Side-chain replacements at an antibody interface with a putative regulatory protein

A phenylalanine in a surface loop marked one side of the site studied here, on the putative regulatory protein SAMN02745114_00960 from Eubacteriales. Nearby ran a second loop bearing histidine, arginine and lysine. The binder was an antibody Fv. All structures and binding outcomes were computational predictions, and none was checked by experiment.

Target sequence: MNLVNIGFGNLINADRVISVISPESAPAKRLVQKGKEDGTLIDATHGRKTMSIIITDSDNVVLSYMDLKQIAVRFGVEVQNDE

Starting design: VH: EVQLVQSGAEVKKPGESLKISCKGSGYTFTSYFIGWVRQMPGKGLEWMGIIYPFNGETRYSPSFQGQVTISADKSITTAYLQWSSLKASDTAMYYCARQASGTPTITLGLWGQGTLVTVSS VL: DIVMTQTPLSSPVTLGQPASISCRSSQSVLLLTGKNQLSWLQQRPGQPPRLLIYEASNRASGVPDRFSGSGAGTDFTLKISRVEAEDVGVYYCMQILYDPDTFGGGTKVEIK

Structure prediction before any mutation:
């Protein structure tokens, strides 16, 4: 189990994450709405702007205020600079 | 009674250090965020930053980043705002505020009485 | 930074009459989940701020029902249905969606 802090002590098991996506895309908005309807939405933003959406293999949709770069670093993925 | 009690007024000279306190009581201190807000004389409110006392995580307004230190000591349920070198422009009322109950968002709901800091030569 | 613009700057009101305060944000403060991250604070003379309304329209505990908030996105309103003497003070809107949190410039409510 690889628990990773996704903001203010909220932990997620990074081994069960399928994707991390931008909140601004149309597919992301549909996933959030579906998660709300199904009761599988987990809002970990504490009211800050959603900067990433984390999808689990159990179909939970997790909202974080950390952007994709910050999430990638926390998951141990090497982040490529915008050069 | 759920309350935040701040340390008393301070009169300081430029270049001096200062640490003011905000003691929370009547609730579980580590369960709520604490924010600091500046109000300069005759002016409005300015958000300085927040701390989550559970793990000590902080976020600062860019205007205050590097200018102050926000910290907490959960063993005595107290948050702090600290300057290493005060300036005359730091003269203001400083409020601490706790996250509102009944919402998971970081909305400033419970306010301390304020600490007046006066910095003059 | 998100700019919060309040109008009017001053609102002199006859006791028992309504007051209405407007707040406009430079960008939408709507969460992806549909909640507006907009609060209203009251600061009575010589006192600390007090939370009145959070998430645009929810009254904080102990706040009288004569206070109501409305609006969405960028345009928000605080209404006091019948102003009482204790309502004198400065009212601020505040957004918490974007770092840094920002306040409006304030609206002074006073009895005429």
């Amino acid at each position: 189990m690889n628990l990773v802090n996704i903001g203010f002590g909220n932990l997620i098991n990074a081994d069960r994450v399928i994707s991390v996506i931008s909140p601004e895309s149309a597919p992301a908005k549909r996933l959030v709405q579906k998660g709300k309807e199904d009761g599988t939405l987990i809002d970990a933003t504490h009211g800050r702007k959603t900067m990433s959406i984390i999808i689990t293999d159990s179909d939970n949709v997790v909202l974080s205020y950390m952007d994709l770069k910050q999430i990638a670093v926390r998951f141990g993925v090497e982040v490529q600079n915008d050069e | 009674e759920v309350q935040l009690v701040q340390s008393g007024a301070e009169v300081k000279k430029p270049g001096e250090s200062l640490k003011i306190s905000c003691k929370g009581s009547g609730y579980t201190f580590t369960s709520y965020f604490i924010g600091w807000v500046r109000q300069m004389p005759g002016k409005g409110l300015e958000w300085m930053g927040i701390i989550y006392p559970f793990n000590g995580e902080t976020r600062y307004s860019p205007s205050f980043q590097g200018q102050v230190t926000i910290s907490a000591d959960k063993s005595i349920t107290t948050a702090y705002l600290q300057w290493s070198s005060l300036k005359a422009s730091d003269t203001a009322m400083y409020y601490c505020a706790r996250q509102a109950s009944g919402t998971p968002t970081i909305t400033l709901g419970l306010w301390g009485q304020g600490t007046l800091v006066t910095v003059s030569s | 930074d998100i700019v919060m613009t309040q109008t009017p700057l001053s609102s002199p009101v006859t006791l028992g009459q309504p007051a209405s305060i407007s707040c406009r944000s430079s960008q939408s403060v709507l969460l992806l989940t549909g909640k507006n991250q907009l609060s209203w604070l009251q600061q009575r003379p010589g006192q600390p701020p007090r939370l009145l309304i959070y998430e645009a329209s929810n009254r904080a505990s102990g706040v009288p029902d004569r206070f109501s908030g409305s609006g969405a996105g960028t345009d928000f309103t605080l209404k006091i249905s019948r102003v009482e003497a204790e309502d004198v003070g400065v009212y601020y809107c505040m957004q918490i969606l974007y770092d840094p949190d920002t306040f409006g410039g304030g609206t002074k409510v006073e009895i005429k």

Residues were numbered sequentially along each chain, and those named without a heavy-chain or light-chain label belong to the target. In the starting model, the heavy chain surrounded Phe8 and laid its third hypervariable loop, CDR-H3, against His46. The light chain met Val32, Lys36, Gly47 and Thr50 through CDR-L1, and Arg48 and Lys49 through CDR-L3. Each round altered the running best and was compared with it.

The first round put methionine in place of light-chain Gln37, which lay against Gly47, and aspartate in place of light-chain Tyr98, which rested on Lys49. The pair was predicted to strengthen binding and became the running best. The methionine kept the Gly47 contact, the aspartate had no steady partner, and heavy-chain Arg59 now lay near the similarly charged Arg48. These contacts did not explain the gain.

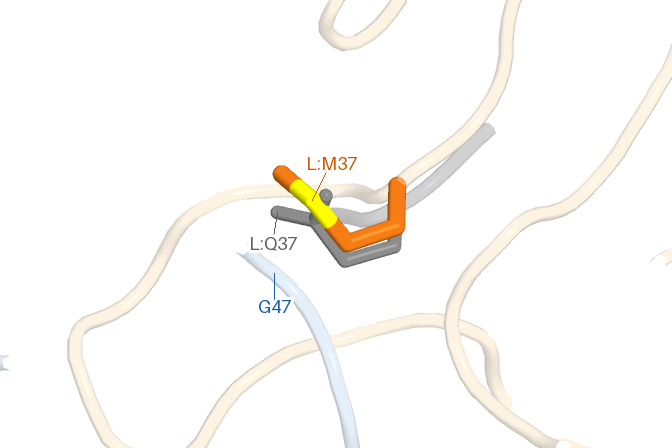
Methionine (orange) in place of light-chain Gln37 (gray), with the target's Gly47 (blue). In every panel, a dashed line is a polar contact in that particular model; a bond that most other predictions lack is treated as absent in the text.

Round two placed phenylalanine at heavy-chain Tyr52, a CDR-H2 contact for Phe8, and valine at light-chain Ile96, whose backbone hydrogen-bonded to Arg48. The modelled interaction became much weaker. No reliable binding arrangement emerged, so the effects of the missing hydroxyl and the shorter aliphatic side chain remained unresolved.

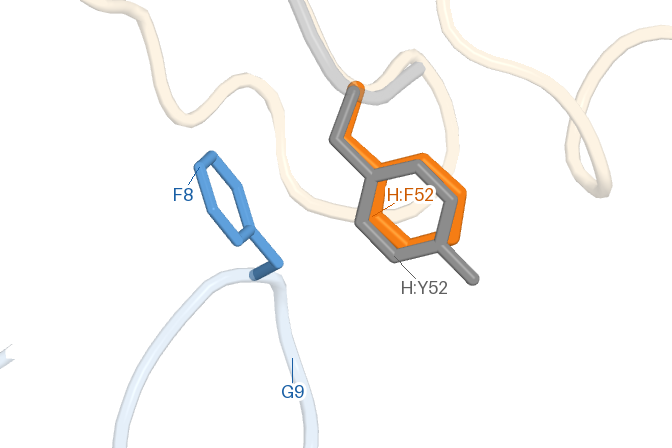
Phenylalanine in place of heavy-chain Tyr52, overlaid on the earlier pose beside Phe8 and Gly9.

In round three, phenylalanine replaced light-chain Leu97, which lay against Lys49 and paired with its backbone, and serine replaced light-chain Asp101, a salt-bridge partner of Arg48. This was predicted to destabilize the complex severely, and the antibody could not be placed with confidence. Removing a countercharge for Arg48 was a plausible cause, though it was not tested alone.

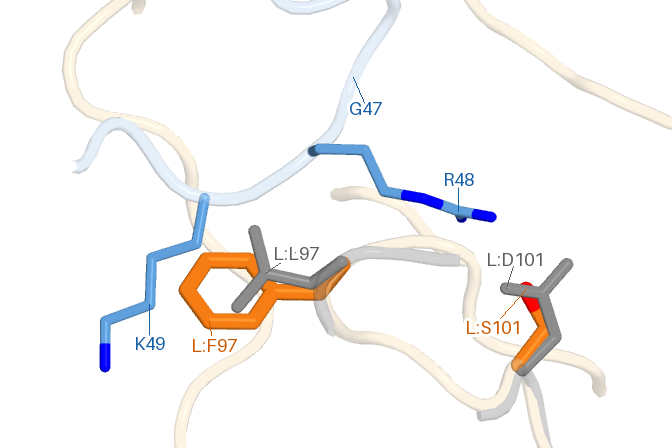
Phenylalanine and serine in place of light-chain Leu97 and Asp101, overlaid on the earlier pose beside Gly47, Arg48 and Lys49.

Round four tried tryptophan in place of heavy-chain Tyr52, against Phe8, and glutamate in place of heavy-chain Thr105, which touched His46 and Gly47. Predicted binding weakened. The geometry was uncertain, leaving the bulkier ring and the added charge as conjectural causes.

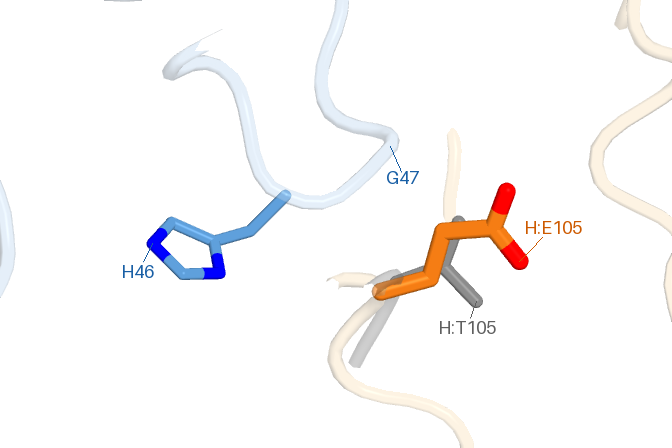
Glutamate in place of heavy-chain Thr105, with His46 and Gly47.

The sole replacement in round five was leucine in place of light-chain Ile96, the backbone partner of Arg48. The modelled interaction was essentially unchanged, and isoleucine stayed. The hydrogen bond survived, presumably because a main-chain contact could tolerate a side chain of similar size.

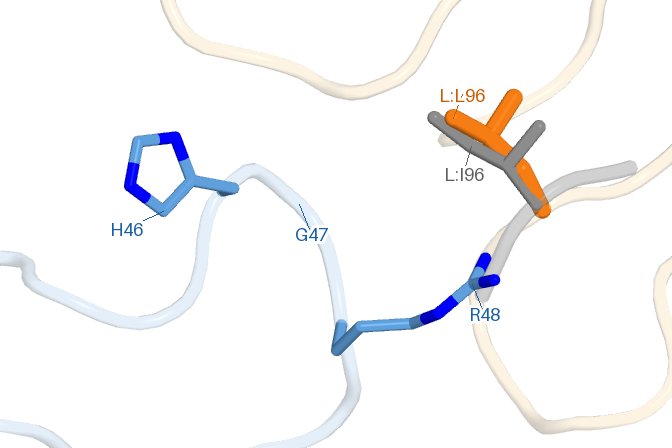
Leucine in place of light-chain Ile96, with His46, Gly47 and Arg48.

Round six put tyrosine in place of light-chain Leu97, which met Lys49 through packing and a backbone hydrogen bond. The replacement was predicted to stabilize the complex and was carried forward. Both contacts persisted. The ring may have offered a broader surface to the lysine's aliphatic stem, with a hydroxyl compatible with the polar surroundings.

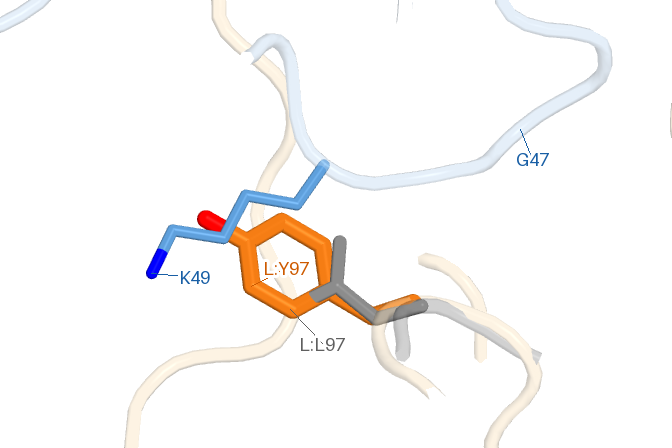
Tyrosine in place of light-chain Leu97, with Gly47 and Lys49.

In round seven, tryptophan replaced light-chain Asp98, which only grazed Lys49. Predicted binding held about level, and the aspartate was retained. The tryptophan lay against Lys49 and made a backbone hydrogen bond to Arg48, its two neighbours packed against that arginine, and heavy-chain Glu57 bonded to Asn5. The additional contacts thus brought no evident advantage.

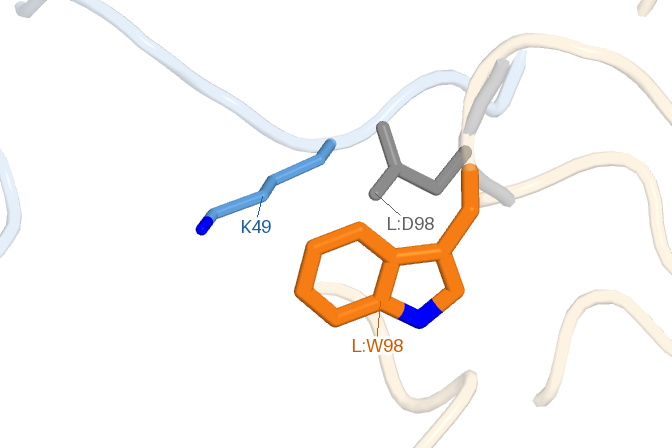
Tryptophan in place of light-chain Asp98, with Lys49.

Round eight introduced threonine in place of heavy-chain Phe33, which touched Phe8 and His46 from CDR-H1, and serine in place of heavy-chain Glu57, which lay against Phe8 and hydrogen-bonded to its backbone and to Tyr65. Together they were predicted to weaken binding. Neither smaller residue held a steady contact, probably for lack of reach. Heavy-chain Arg59 left Phe8 and bonded to Tyr65, while light-chain Asp99 lost its salt bridge to Arg48.

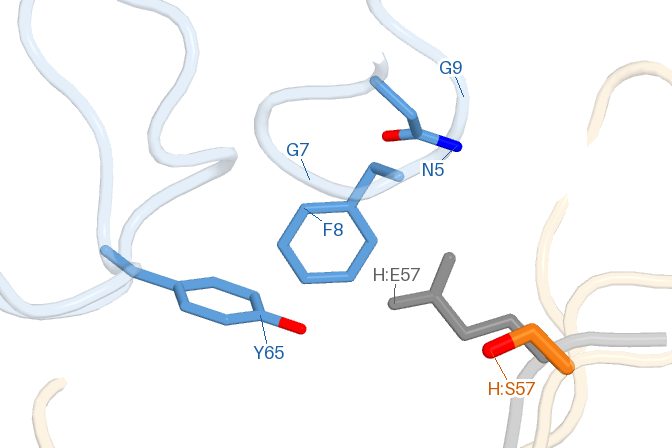
Serine in place of heavy-chain Glu57, with Asn5, Gly7, Phe8, Gly9 and Tyr65.

Round nine put aspartate in place of both heavy-chain Asn55, marginally in contact with Asn5, Phe8 and Gly9, and light-chain Gly34, just within reach of Lys36. The modelled interaction grew stronger, and this variant became the running best. Heavy-chain Asp55 hydrogen-bonded to Asn5, light-chain Asp34 formed a salt bridge with Lys36, and heavy-chain Tyr52 settled against Gly9. Either carboxylate, or both, may have helped by turning a glancing contact into a specific polar one.

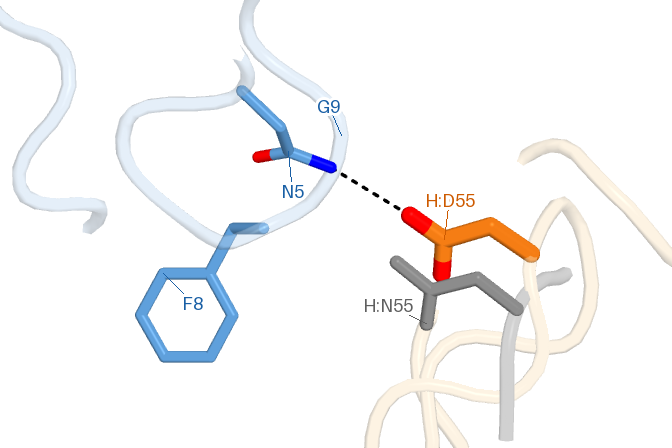
Aspartate in place of heavy-chain Asn55, with Asn5, Phe8 and Gly9.

In round ten, histidine replaced heavy-chain Ile50, which pressed against Phe8, and phenylalanine replaced light-chain Thr33, which skirted Lys36, Leu41, Asp43 and Leu63. Predicted binding weakened sharply. Both new rings made only faint contact, heavy-chain Glu57 released Phe8, and heavy-chain Phe33 lost His46. A polar imidazole may have disturbed the packing around Phe8, although the light-chain replacement could also have contributed.

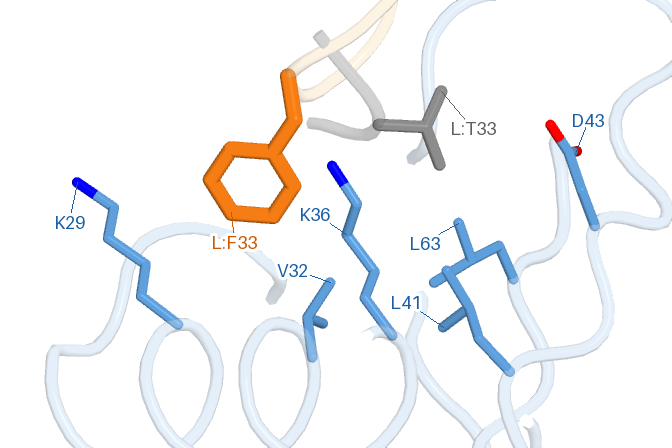
Phenylalanine in place of light-chain Thr33, with Lys29, Val32, Lys36, Leu41, Asp43 and Leu63.

Round eleven tested aspartate in place of light-chain Leu31, which covered Gly47. This alone was predicted to destabilize the complex greatly. The carboxylate sat near the target's Asp43, and Arg48 lost packing from heavy-chain Ile106 and light-chain Asp99. Charge repulsion probably compounded the loss of a nonpolar contact, despite the basic residues nearby.

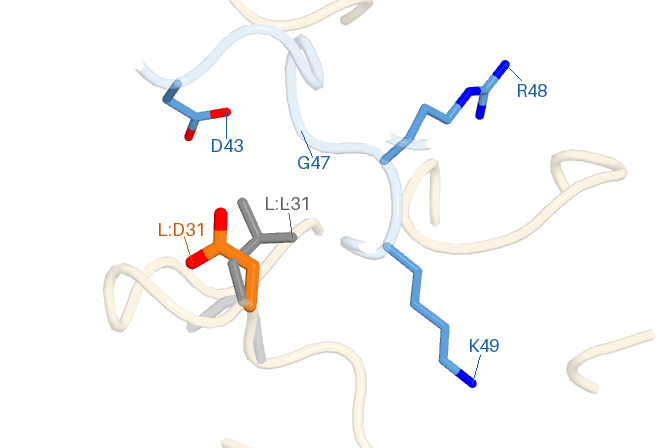
Aspartate in place of light-chain Leu31, with Asp43, Gly47, Arg48 and Lys49.

Round twelve combined leucine in place of heavy-chain Glu57, the hydrogen-bond partner of Phe8 and Tyr65, with glutamate in place of light-chain Thr33, loosely beside Lys36, Leu41, Asp43 and Leu63. The modelled interaction became far weaker, and no dependable structure resulted. Leucine could not have supplied those side-chain hydrogen bonds, and the new glutamate might have been repelled by Asp43.

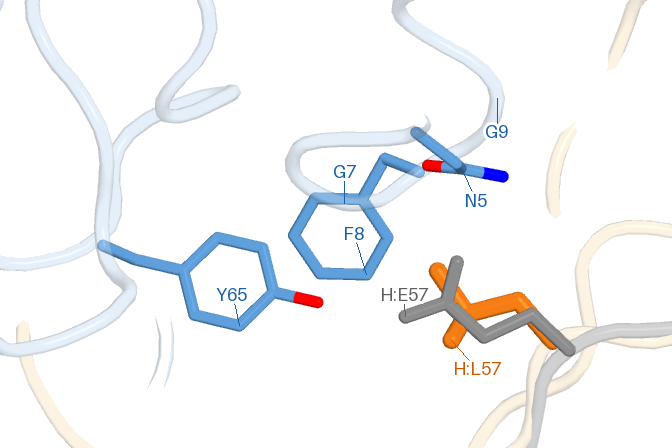
Leucine in place of heavy-chain Glu57, overlaid on the earlier pose beside Asn5, Gly7, Phe8, Gly9 and Tyr65.

In round thirteen, tryptophan replaced light-chain Asp34, salt-bridged to Lys36, and tyrosine replaced light-chain Ile96, backbone-bonded to Arg48. A large weakening of binding was predicted. The tyrosine kept the backbone bond, but the tryptophan merely brushed the target's Gln33 and Lys36, and heavy-chain Asp55 lost its bond to Asn5. The missing ion pair, the added bulk or both were likely responsible.

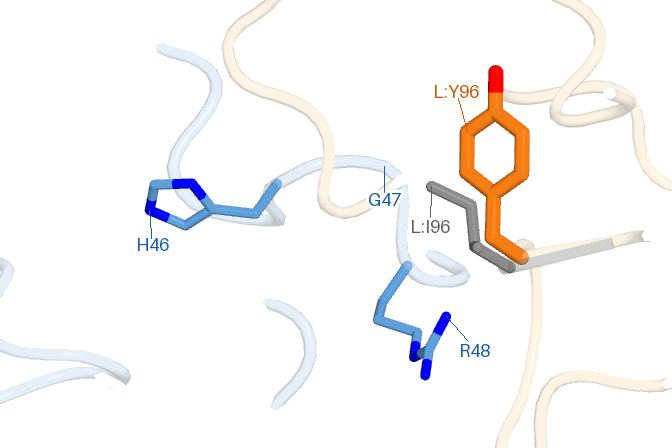
Tyrosine in place of light-chain Ile96, with His46, Gly47 and Arg48.

Round fourteen put tyrosine in place of heavy-chain Phe33, against Phe8 and His46, and alanine in place of heavy-chain Ile106, which touched Arg48 and paired with the His46 backbone. The complex was predicted to be strongly destabilized. The tyrosine added a hydrogen bond to His46, and the alanine kept its backbone pairing but lost Arg48, while heavy-chain Glu57 parted from Phe8. These losses apparently outweighed the new bond.

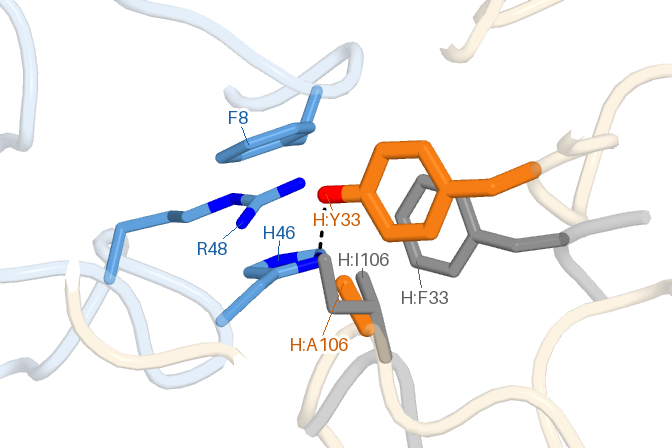
Tyrosine and alanine in place of heavy-chain Phe33 and Ile106, with Phe8, His46 and Arg48.

Round fifteen tried aspartate in place of heavy-chain Ala100, which had no lasting contact, and leucine in place of light-chain Asp99, packed and salt-bridged against Arg48. The modelled interaction weakened. The aspartate scarcely reached His46, while the leucine touched Phe8, Arg48 and Tyr65 and bonded to the last through its backbone. This probably failed to repay the lost salt bridge and the lost heavy-chain hydrogen bonds to Asn5 and Tyr65.

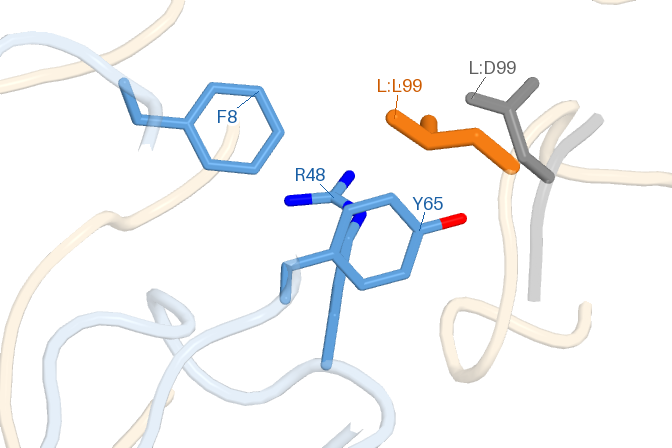
Leucine in place of light-chain Asp99, with Phe8, Arg48 and Tyr65.

In round sixteen, valine replaced heavy-chain Phe33, which spanned Phe8 and His46, and leucine replaced light-chain Thr33, at the fringe of Lys36, Leu41, Asp43 and Leu63. The pair was predicted to weaken binding substantially. The leucine packed against that whole patch, but light-chain Leu32 lost Val32, and the new valine reached only Phe8. Losing the aromatic ring may have been costly, though the two effects were not separated.

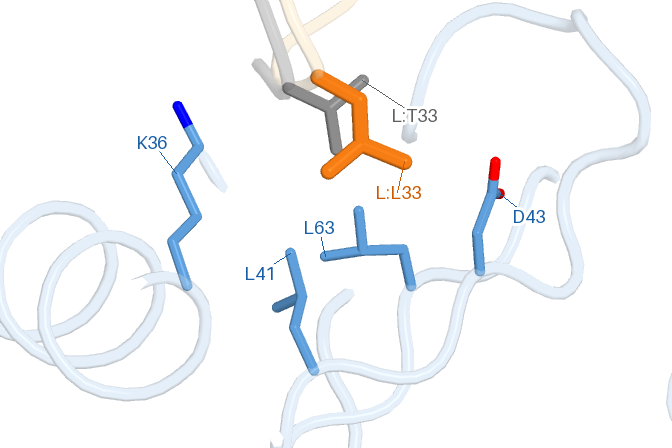
Leucine in place of light-chain Thr33, with Lys36, Leu41, Asp43 and Leu63.

Round seventeen put serine in place of light-chain Leu31, over Gly47, and leucine in place of light-chain Tyr97, alongside Lys49. These replacements were predicted to destabilize the complex. The leucine preserved the Lys49 contacts, but the serine found no stable partner, and light-chain Asp98 lost a salt bridge it had by then formed with Lys49. Earlier single replacements at these positions suggested that both changes contributed.

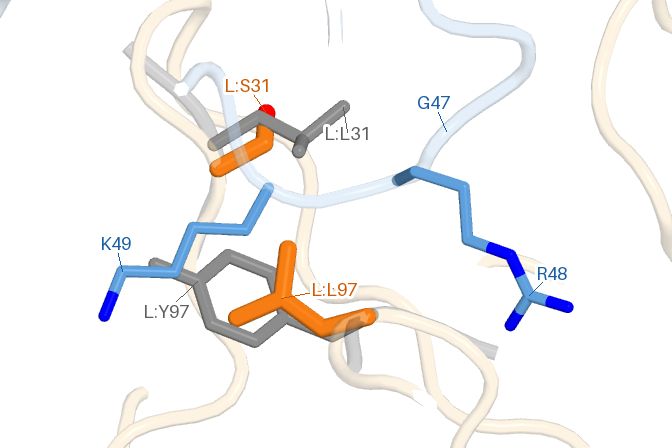
Serine and leucine in place of light-chain Leu31 and Tyr97, with Gly47, Arg48 and Lys49.

The best design overall came from round nine and carried heavy-chain Asp55 with light-chain Asp34, Met37, Tyr97 and Asp98. It was predicted to bind far more strongly than the starting design, with moderate confidence in the modelled interface.

Final design: VH: EVQLVQSGAEVKKPGESLKISCKGSGYTFTSYFIGWVRQMPGKGLEWMGIIYPFDGETRYSPSFQGQVTISADKSITTAYLQWSSLKASDTAMYYCARQASGTPTITLGLWGQGTLVTVSS VL: DIVMTQTPLSSPVTLGQPASISCRSSQSVLLLTDKNMLSWLQQRPGQPPRLLIYEASNRASGVPDRFSGSGAGTDFTLKISRVEAEDVGVYYCMQIYDDPDTFGGGTKVEIK

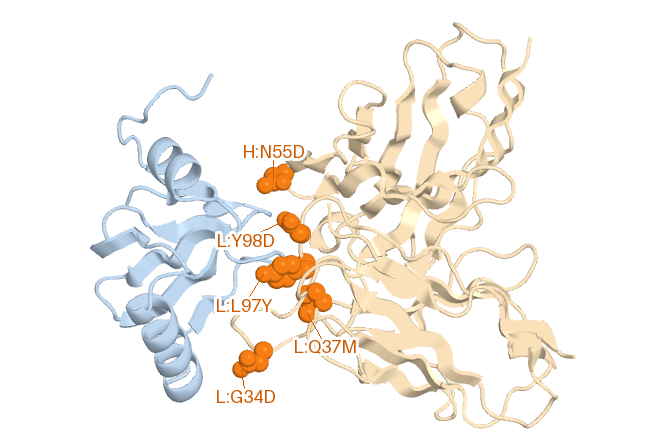
The final complex, with the target pale blue, the binder pale orange and side chains differing from the start as orange spheres.

Taken together, the predictions favored aromatic and aliphatic packing around Phe8 from heavy-chain Phe33, Ile50 and Tyr52, flanked by heavy-chain Arg59 and the hydrogen-bonding carboxylates of heavy-chain Asp55 and Glu57. Along the loop from His46 to Lys49, they favored backbone hydrogen bonds from CDR-H3 and CDR-L3, nonpolar cover from heavy-chain Ile106 and light-chain Leu31 and Met37, and tyrosine over leucine at light-chain position 97. Acidic residues suited positions facing a positive charge: light-chain Asp34 opposite Lys36, light-chain Asp99 and Asp101 opposite Arg48, and the more replaceable light-chain Asp98 opposite Lys49.

The preferences at light-chain positions 31 and 97 were the clearest, since most others rested on paired replacements. The predictions disfavored negative charge near the target's Asp43, smaller side chains around Phe8, and giving up the salt bridges to Lys36 or Arg48, even where a variant gained packing in return.